# Fitting an antibody to a VapC toxin, one step at a time

The starting design is an antibody Fv set against a type II toxin-antitoxin system VapC family toxin from a Candidatus Woesearchaeota archaeon. The structures and outcomes here come from a structural model: they are likely, but nobody has measured them.

Target: MVMIYIVDTHAWIEYFQAGKKAPLLKKLFDSQADKFVTMECSLAELRGYALRNNADFNSLYNIVISNSLIFPVLRDQWINAAKIKHDIRKIKPKFGLMDAILVAKQRELKCKIISGDYDFKNLKDILYLGD

Starting design: VH: EVQLVESGGGLVQPGGSLRLSCAASGYTLSSNRFHWVRQAPGKGLEWVGYNIAGKGNTNYNEKFKGRFTISSDKSKNTAYLQMNSLRAEDTAVYYCSRRSDDVDFAYWGQGTLVTVSS VL: DIQMTQSPSSLSASVGDRVTITCRASQAVTVFLAWYQQKPGKAPKLLIYSSKYRATGVPSRFSGSGSGTDFTLTISSLQPEDFATYYCQESLGRPYTFGQGTKVEIK

Here is the predicted structure of the unmutated complex.
């Protein structure tokens, strides 16, 4: 069975930095049995990370596109994400709009999100990298 | 601009072998995933497999596993399809195709014809 | 293998007509479906990826829709240069599979 995963910015950064959960991510990516998606809004966040950390964005970008497909974010997805953000903020008060876009896409694809971001902890269908 | 040029096609006898090449050019931030797809005369398209240049990872349509080997040379920006134990039904135009950021079969070469005949 | 079945196998239409081609997958592929145009003697050309997104340079008369097992390519106003065979293709299964093609002929 092919599993579909949306990989968030935090998970990509974990992978780039060879963090504690990077071996798990490498195993998933190298298996090629599963499908990986990166939302285009995460690319902006990764560029911000690269600028703050004086990292080579082109190298990070090449890693992302080697292991996932980029999905655009459409107008209706932005609008729907606002409702999702509002609802999740009832239990995660700092939940962001870009995180809500990932949840909107997750519901469309009926898939999991890979993240180490605390704001995703204990949400439905998360492969959580924290702890 | 991304360009893909296949070469190495031609006439070969049944049981023979042939190596196809796909030379890629043009700068991109795109993936190094190269696909091979074939099309028999008058027929539809059939995926053969892919290779990730530089990593060596491959994935094959099981129909061809054992007879066909996909490889690449990152320094030459070239993908290869080694075909062994060729049969008449392998007669086809063989295309290489390159993955973009968004989709697996974004860029296509012109194809190279392989004819397997006595 | 996922079987991709296109309907119709062929059609004839006049310039300006709205043309609809359907593609059905034997099992769900969510949105991982692309559409290609192939003219005689040429390589396939990507039109639509991930069910509904137009590739760069593809005219706006081409649109795609669908999710799961049922997908549609629509040409809103057929032009003489749209004579071609159209293929759908899924990229969730292994092997990746193509539909059998739909030939569009212009009267």
């Amino acid at each position: 069975m092919v599993m579909i995963y949306i990989v968030d910015t935090h998970a990509w950064i974990e992978y780039f930095q060879a963090g504690k959960k990077a071996p798990l991510l490498k195993k998933l990516f190298d298996s090629q049995a599963d499908k990986f998606v990166t939302m285009e809004c995460s690319l902006a966040e990764l560029r911000g990370y690269a600028l703050r950390n004086n990292a080579d964005f082109n190298s990070l970008y090449n890693i992302v596109i080697s292991n996932s497909l980029i999905f655009p974010v459409l107008r209706d997805q932005w609008i729907n994400a606002a409702k999702i953000k509002h609802d999740i903020r009832k239990i995660k008060p700092k939940f962001g709009l870009m995180d809500a876009i990932l949840v909107a896409k997750q519901r469309e694809l009926k898939c999991k999100i890979i993240s180490g971001d605390y704001d995703f902890k204990n949400l439905k269908d998360i492969l959580y990298l924290g702890d | 601009e991304v360009q893909l040029v296949e070469s190495g096609g031609g006439l070969v006898q049944p049981g023979g072998s042939l190596r196809l090449s796909c030379a890629a050019s043009g700068y991109t931030l795109s993936s190094n995933r190269f696909h091979w797809v074939r099309q028999a005369p008058g027929k539809g398209l059939e995926w053969v497999g892919y290779n990730i240049a530089g990593k060596g990872n491959t994935n094959y349509n099981e129909k061809f596993k054992g007879r066909f080997t996909i490889s690449s040379d990152k320094s030459k920006n070239t993908a290869y399809l080694q075909m062994n134990s060729l049969r008449a039904e392998d007669t086809a135009v063989y295309y290489c195709s390159r993955r973009s950021d968004d989709v697996d079969f974004a860029y296509w070469g012109q194809g190279t014809l392989v004819t397997v005949s006595s | 293998d996922i079987q991709m079945t296109q309907s119709p196998s062929s059609l004839s239409a006049s310039v300006g007509d709205r043309v609809t081609i359907t593609c059905r997958a034997s099992q769900a592929v969510t949105v991982f479906l692309a559409w290609y145009q192939q003219k005689p003697g040429k390589a396939p050309k990507l039109l639509i990826y991930s069910s509904k997104y137009r590739a760069t340079g593809v005219p706006s008369r081409f649109s795609g829709s669908g999710s799961g097992t049922d997908f549609t390519l629509t040409i809103s106003s057929l032009q003489p240069e749209d004579f071609a065979t159209y293929y759908c293709q899924e990229s969730l299964g292994r092997p990746y599979t193509f539909g059998q093609g739909t030939k569009v002929e212009i009267k």

Numbering is sequential along each chain. Antibody residues carry VH or VL, and the rest belong to the target.

The VL loops rest on a largely hydrophobic patch that includes V2, I4, F71 and P72. From VH, CDR-H3 pairs backbone to backbone with the strand at I70, while VH D104 forms a salt bridge with K35. Both chains hydrogen-bond to the loop residue Q32.

## 1. What do VL V31I, Y49N and Y53W do?

VL V31 packs against F71 and L109, VL Y49 grazes P72, and VL Y53 lies on P72 and L74. The trio is computed to be strongly unfavorable, and the starting design stays. No reliable pose emerges, so the cause is hidden, though the larger isoleucine and tryptophan may crowd the patch.

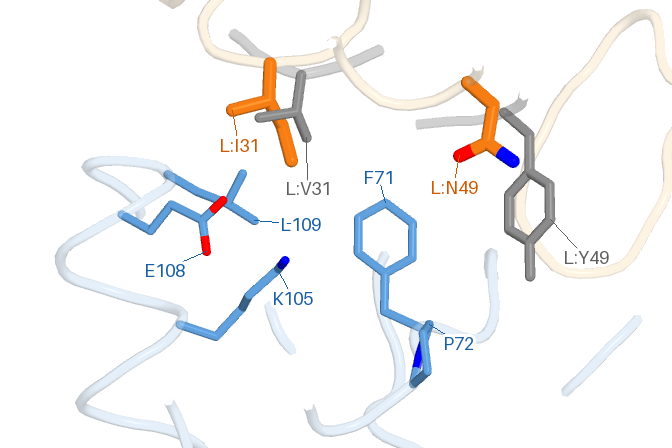
VL V31I and Y49N near F71, P72 and L109, with old side chains gray, new ones orange and target residues blue. Only one of the repeated predictions is pictured each time, with dashes for its possible hydrogen bonds; the text counts only contacts that most of the models share.

## 2. How about VL Y49R, S50N and Y53N?

VL S50 sits against F71, beside the two tyrosines at P72. Predicted affinity falls sharply, and these replacements are dropped. Again the model cannot place the antibody with confidence. Polar and charged groups may be poor partners for these hydrophobic residues.

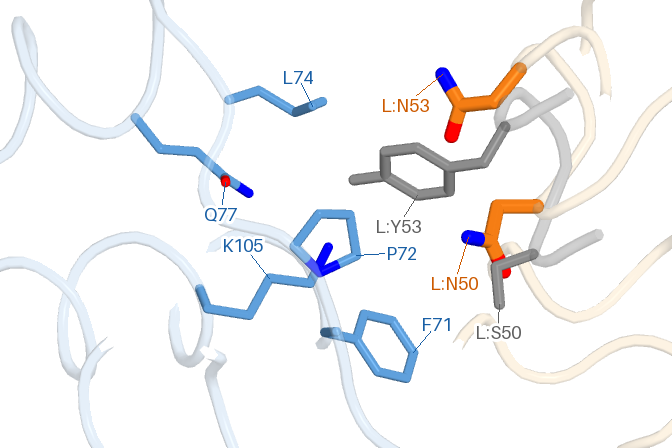
VL Y53N and S50N beside F71, P72 and L74.

## 3. What if VL Y53W comes with VH I52L and VL Y96L?

Besides the tyrosine on P72 and L74, this step changes light contacts: VH I52 with Q32, and VL Y96 with K35. The result is computed to be highly unfavorable, with no dependable pose, and nothing is kept. Tryptophan is common to steps 1 and 3, which makes it a suspect, but it is never tested alone.

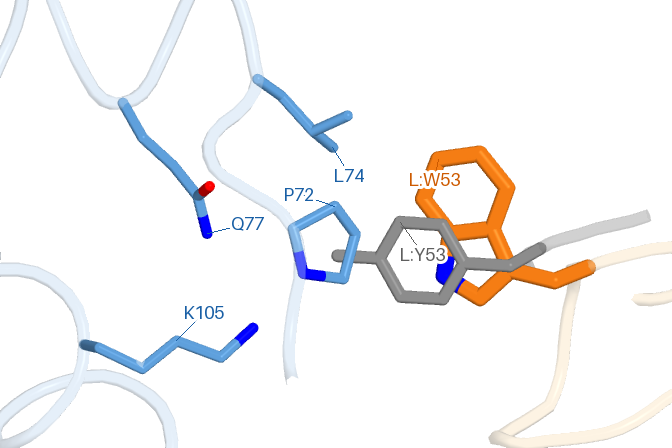
VL Y53W with P72, L74, Q77 and K105.

## 4. Where do VH S31A and VL Y53L take the design?

VH S31 only brushes I65, and VL Y53 still covers P72 and L74. Predicted affinity rises greatly, making this the current lead.

The leucine packs on P72 alone, and the alanine skims I65 and S66. Nearby contacts shift too, with VL T30 moving from I4 to L109. A compact hydrophobic group may suit P72 better than a large ring or a polar amide, though the alanine could share the credit.

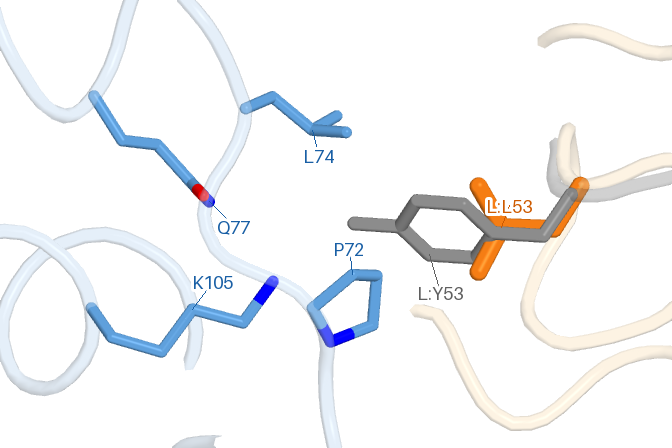
VL Y53L next to P72 and L74.

## 5. What happens with VL L92F and R94F?

VL L92 nestles against V2, I4 and K35, while VL R94 now hardly reaches Q32. Together the replacements are computed to be very unfavorable, so the current lead stands.

VL F92 keeps V2 and I4 but loses K35, and VL F94 packs on Q32. The VH D104 salt bridge disappears. In this setting the paired rings may disturb the fit around K35.

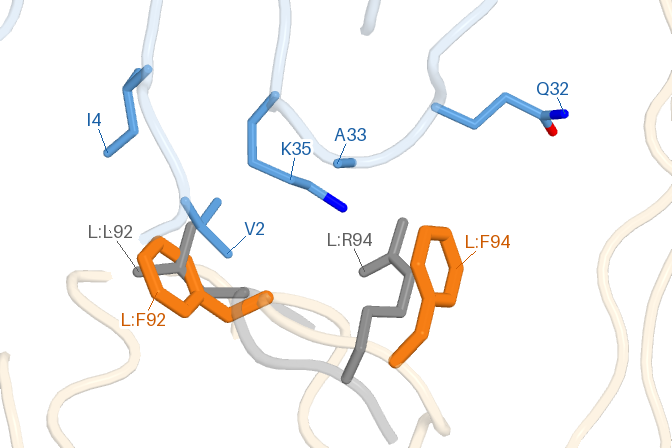
VL L92F and R94F among V2, I4, Q32 and K35.

## 6. And VL L92F alongside VH N57Q and D102T?

The same leucine is replaced, along with VH N57, which rests on Q32, and VH D102, at the edge of L69 and I70. This combination is computed to be favorable and becomes the current lead.

VL F92 now holds V2, I4 and K35, and the longer VH Q57 hydrogen-bonds to the D30 backbone. VH T102 makes little contact but removes a charge beside hydrophobic residues. Any of these could help. The VH D104 salt bridge is lost here too, so that loss alone does not explain step 5.

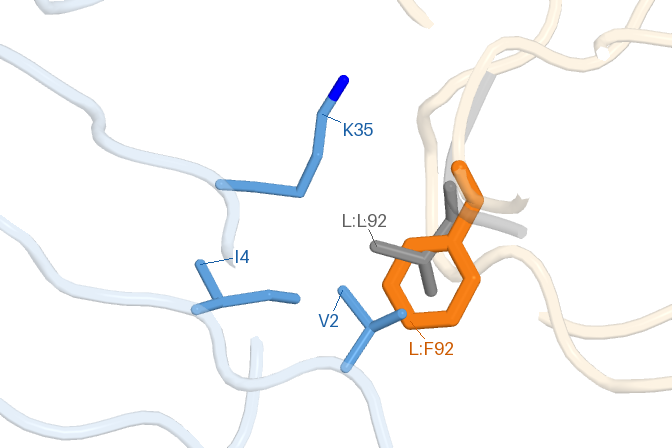
VL L92F against V2, I4 and K35.

## 7. What comes of VH Y50R and T102L?

VH Y50 hydrogen-bonds to Q32, and VH T102 skirts L69 and I70. Predicted affinity falls, and both are set aside.

The arginine retains a bond to Q32 and the leucine packs on I70, so the contacts do not explain the loss. Extra positive charge near a site containing K35 is one possibility.

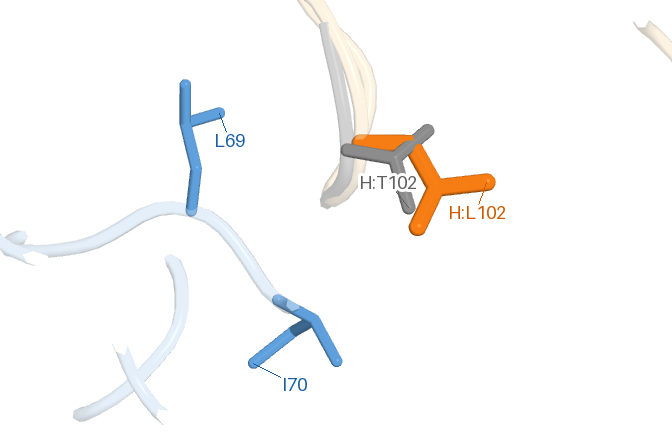
VH T102L beside L69 and I70.

## 8. Do VH Q57S and VL R94Y change anything?

VH Q57 bonds to the D30 backbone, and VL R94 sits near the like charge of K35. Predicted affinity holds level, leaving the current lead in place.

Both new side chains only graze Q32. Relief from repulsion might offset the lost hydrogen bond, or neither may matter much.

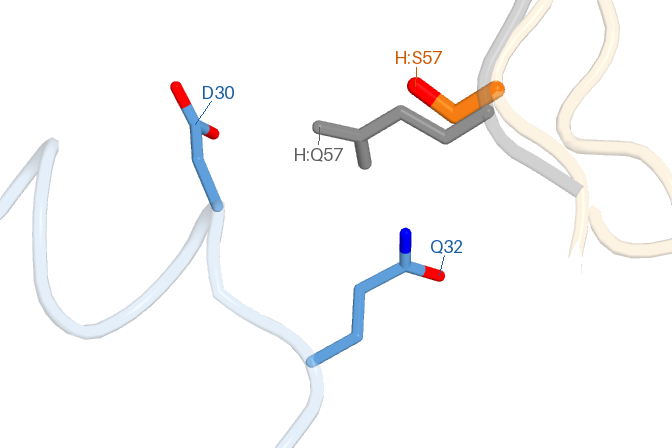
VH Q57S near D30 and Q32.

## 9. How do VL T30S and R94F fare?

VL T30 packs on I4, and VL R94 remains close to K35. Predicted affinity rises, and the current lead takes on both replacements.

The serine touches I4 and L109 only lightly. The phenylalanine removes a positive charge and packs on Q32, which the tyrosine of step 8 scarcely did. That may help, but the design now holds both rings from step 5, so their value seems to depend on the surrounding residues.

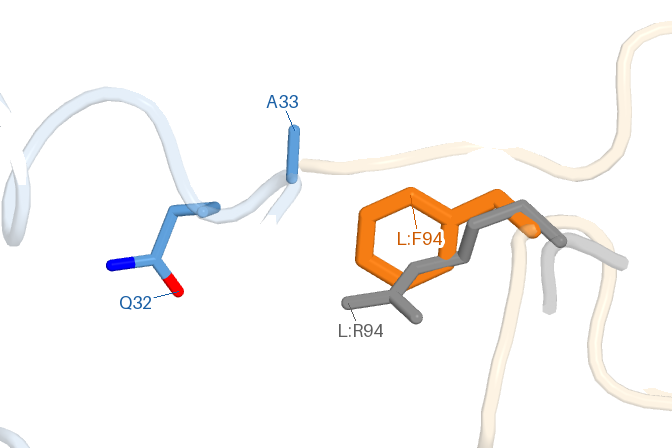
VL R94F by Q32 and A33.

## 10. What about VL S50E and F92Y?

VL S50 contacts F71, and VL F92 covers V2, I4 and K35. The pair is computed to be unfavorable and is not retained.

The glutamate gains a salt bridge with K105. The tyrosine bonds to the V2 backbone but gives up K35. These polar bonds may not repay the cost of shedding water beside a hydrophobic patch.

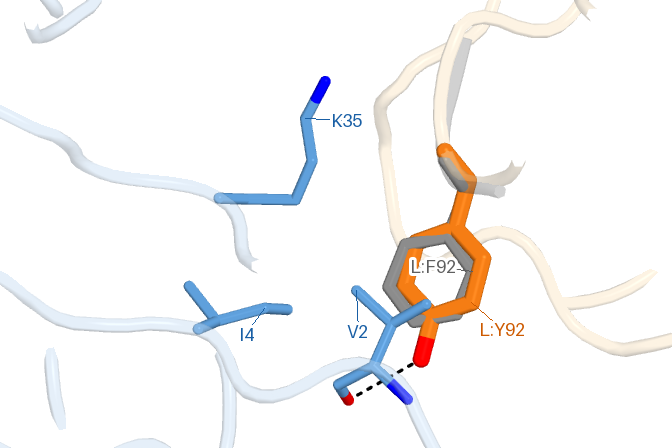
VL F92Y with V2, I4 and K35.

## 11. What follows from VH D101F, VH T102M and VL F32Y?

VH D101 hydrogen-bonds to Y61, packs on I65 and pairs with the I70 backbone. VH T102 now rests on I70, and VL F32 spans I4, K35, L69 and F71. Predicted affinity falls steeply, so the current lead stays.

With no trustworthy pose, blame cannot be assigned. All three side chains grow, perhaps beyond what the center of the interface can hold.

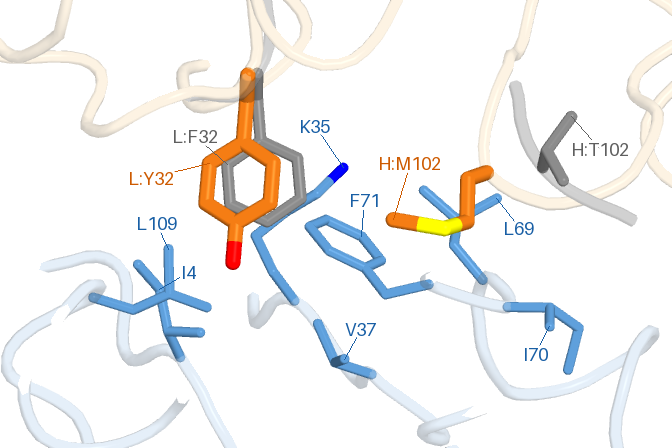
VL F32Y and VH T102M, overlaid on the earlier design's pose, near I4, K35, L69, I70 and F71.

## 12. How does the target take VH Q57L, VH D101L and VL K52Y?

VH Q57 contacts D30 and Q32, VH D101 bonds to Y61, and VL K52 brushes L74. The set is computed to be unfavorable and is discarded.

VH L57 packs on D30, and VL Y52 bonds to K105 and E108. VH L101 preserves the backbone pairing with I70 but cannot hydrogen-bond to Y61, a plausible though unisolated cost.

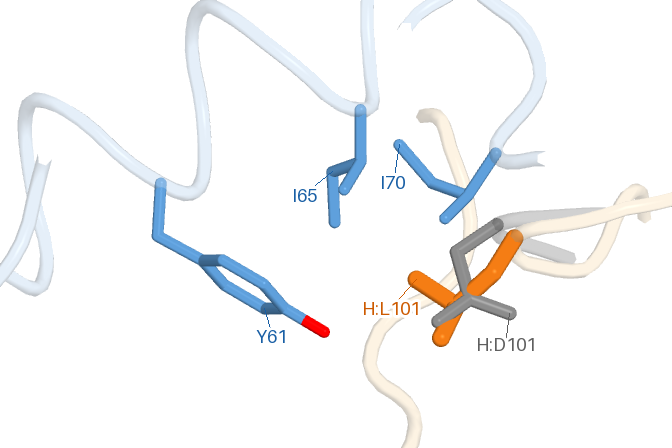
VH D101L among Y61, I65 and I70.

## 13. Do VH S100N and VL G93T matter?

VH S100 has only a glancing contact with L69, as VL G93 does with V2. The computed effect is neutral, and neither is adopted. The asparagine stays marginal, while the threonine packs on V2, apparently to little benefit.

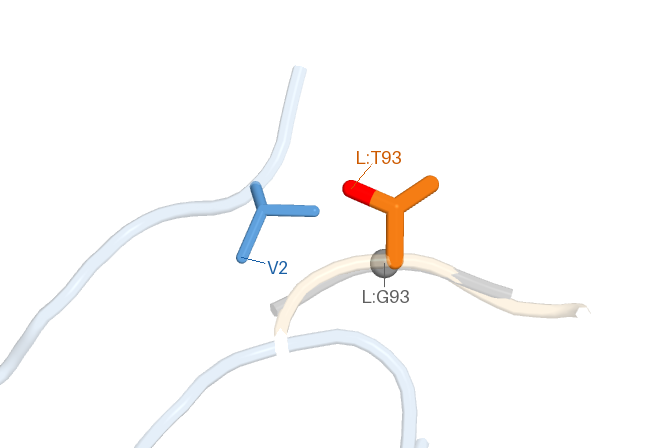
VL G93T next to V2.

## 14. What do VH I52Q and N59Y bring?

VH I52 packs on Q32, and VH N59 just reaches it. Predicted affinity is about the same, as the current lead carries on unchanged.

The glutamine bonds to the S66 backbone, while the tyrosine remains peripheral. VH K55 gains hydrogen bonds, but VL loses packing on L69 and F71, so the changes may cancel.

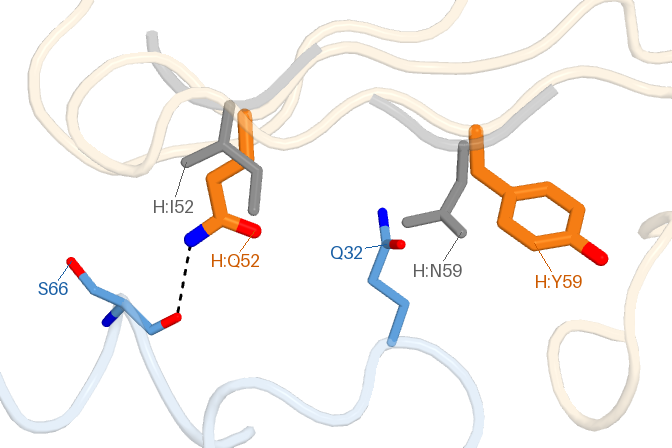
VH I52Q and N59Y near Q32 and S66.

## 15. What if VH Q57L is paired with VH A31V?

VH Q57 bonds to D30 and lies on Q32, while VH A31 skims S66. Predicted affinity barely moves, and the pair is left behind.

The valine makes no steady contact, and the leucine packs on D30 and Q32. The D30 hydrogen bond looks dispensable, which points toward the other replacements in step 12.

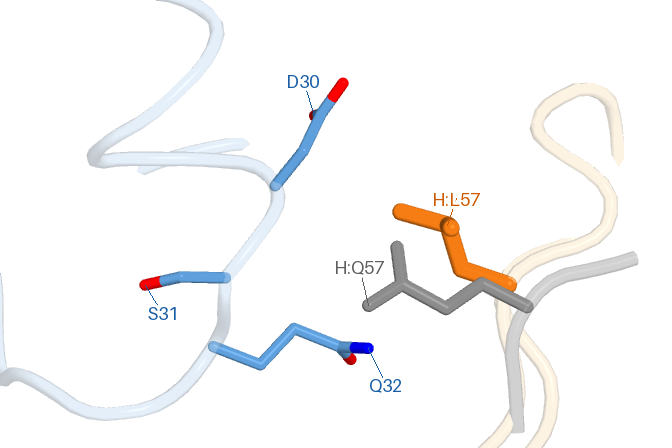
VH Q57L alongside D30, S31 and Q32.

## 16. What is the effect of VH S30Y, VL S50M and VL K52I?

VH S30 grazes I65, VL S50 packs on F71, and VL K52 is at the fringe of L74. The trio is computed to be roughly neutral, so the current lead remains.

The tyrosine and isoleucine only brush N62 and L74, respectively. Methionine keeps the F71 contact, suggesting that VL position 50 has room for a nonpolar side chain.

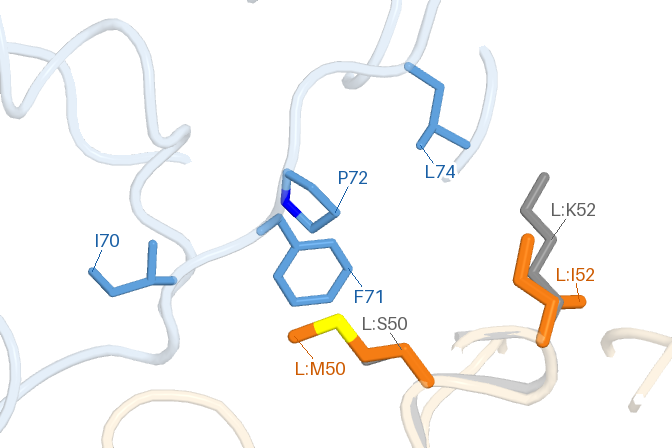
VL S50M and K52I near F71, P72 and L74.

## What this target wants

The best design comes from step 9, with predicted affinity far above the start and a confidently modelled interface. It carries VH S31A, N57Q and D102T, plus VL T30S, Y53L, L92F and R94F.

Final design: VH: EVQLVESGGGLVQPGGSLRLSCAASGYTLSANRFHWVRQAPGKGLEWVGYNIAGKGQTNYNEKFKGRFTISSDKSKNTAYLQMNSLRAEDTAVYYCSRRSDTVDFAYWGQGTLVTVSS VL: DIQMTQSPSSLSASVGDRVTITCRASQAVSVFLAWYQQKPGKAPKLLIYSSKLRATGVPSRFSGSGSGTDFTLTISSLQPEDFATYYCQESFGFPYTFGQGTKVEIK

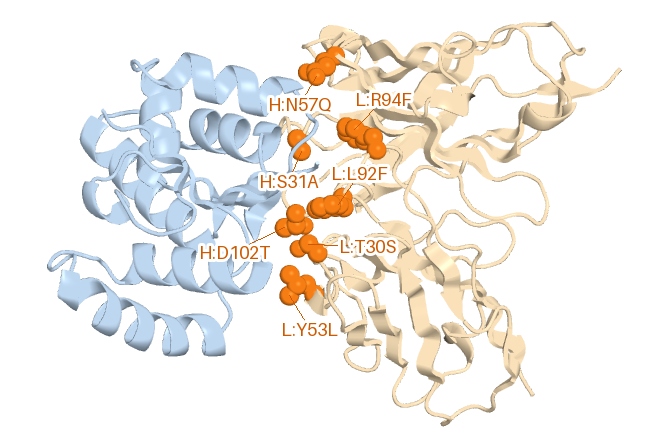
The whole final complex, with the target pale blue, the binder pale orange and the side chains that differ from the start as orange spheres.

The predictions favor nonpolar cover for the hydrophobic patch: leucine at VL 53 on P72, valine at VL 31 on F71 and L109, and phenylalanines at VL 32 and 92 around I4 and K35. Phenylalanine at VL 94 suits Q32, provided its surroundings accommodate it.

On VH, they favor keeping the polar anchors: VH D101 to Y61 and the I70 backbone, VH R99 to the I65 and S68 backbones, and VH Y50 to Q32. A small, uncharged residue fits VH 102, while VH 57 tolerates varied side chains.

They disfavor combinations with tryptophan or asparagine at VL 53, asparagine or glutamate at VL 50, added hydroxyls at VL 32 or 92, arginine at VH 50, or hydrophobic bulk at VH 101 and 102. Since every step changes several residues, each preference is an inference, and extra contacts at the rim are no guarantee of higher predicted affinity.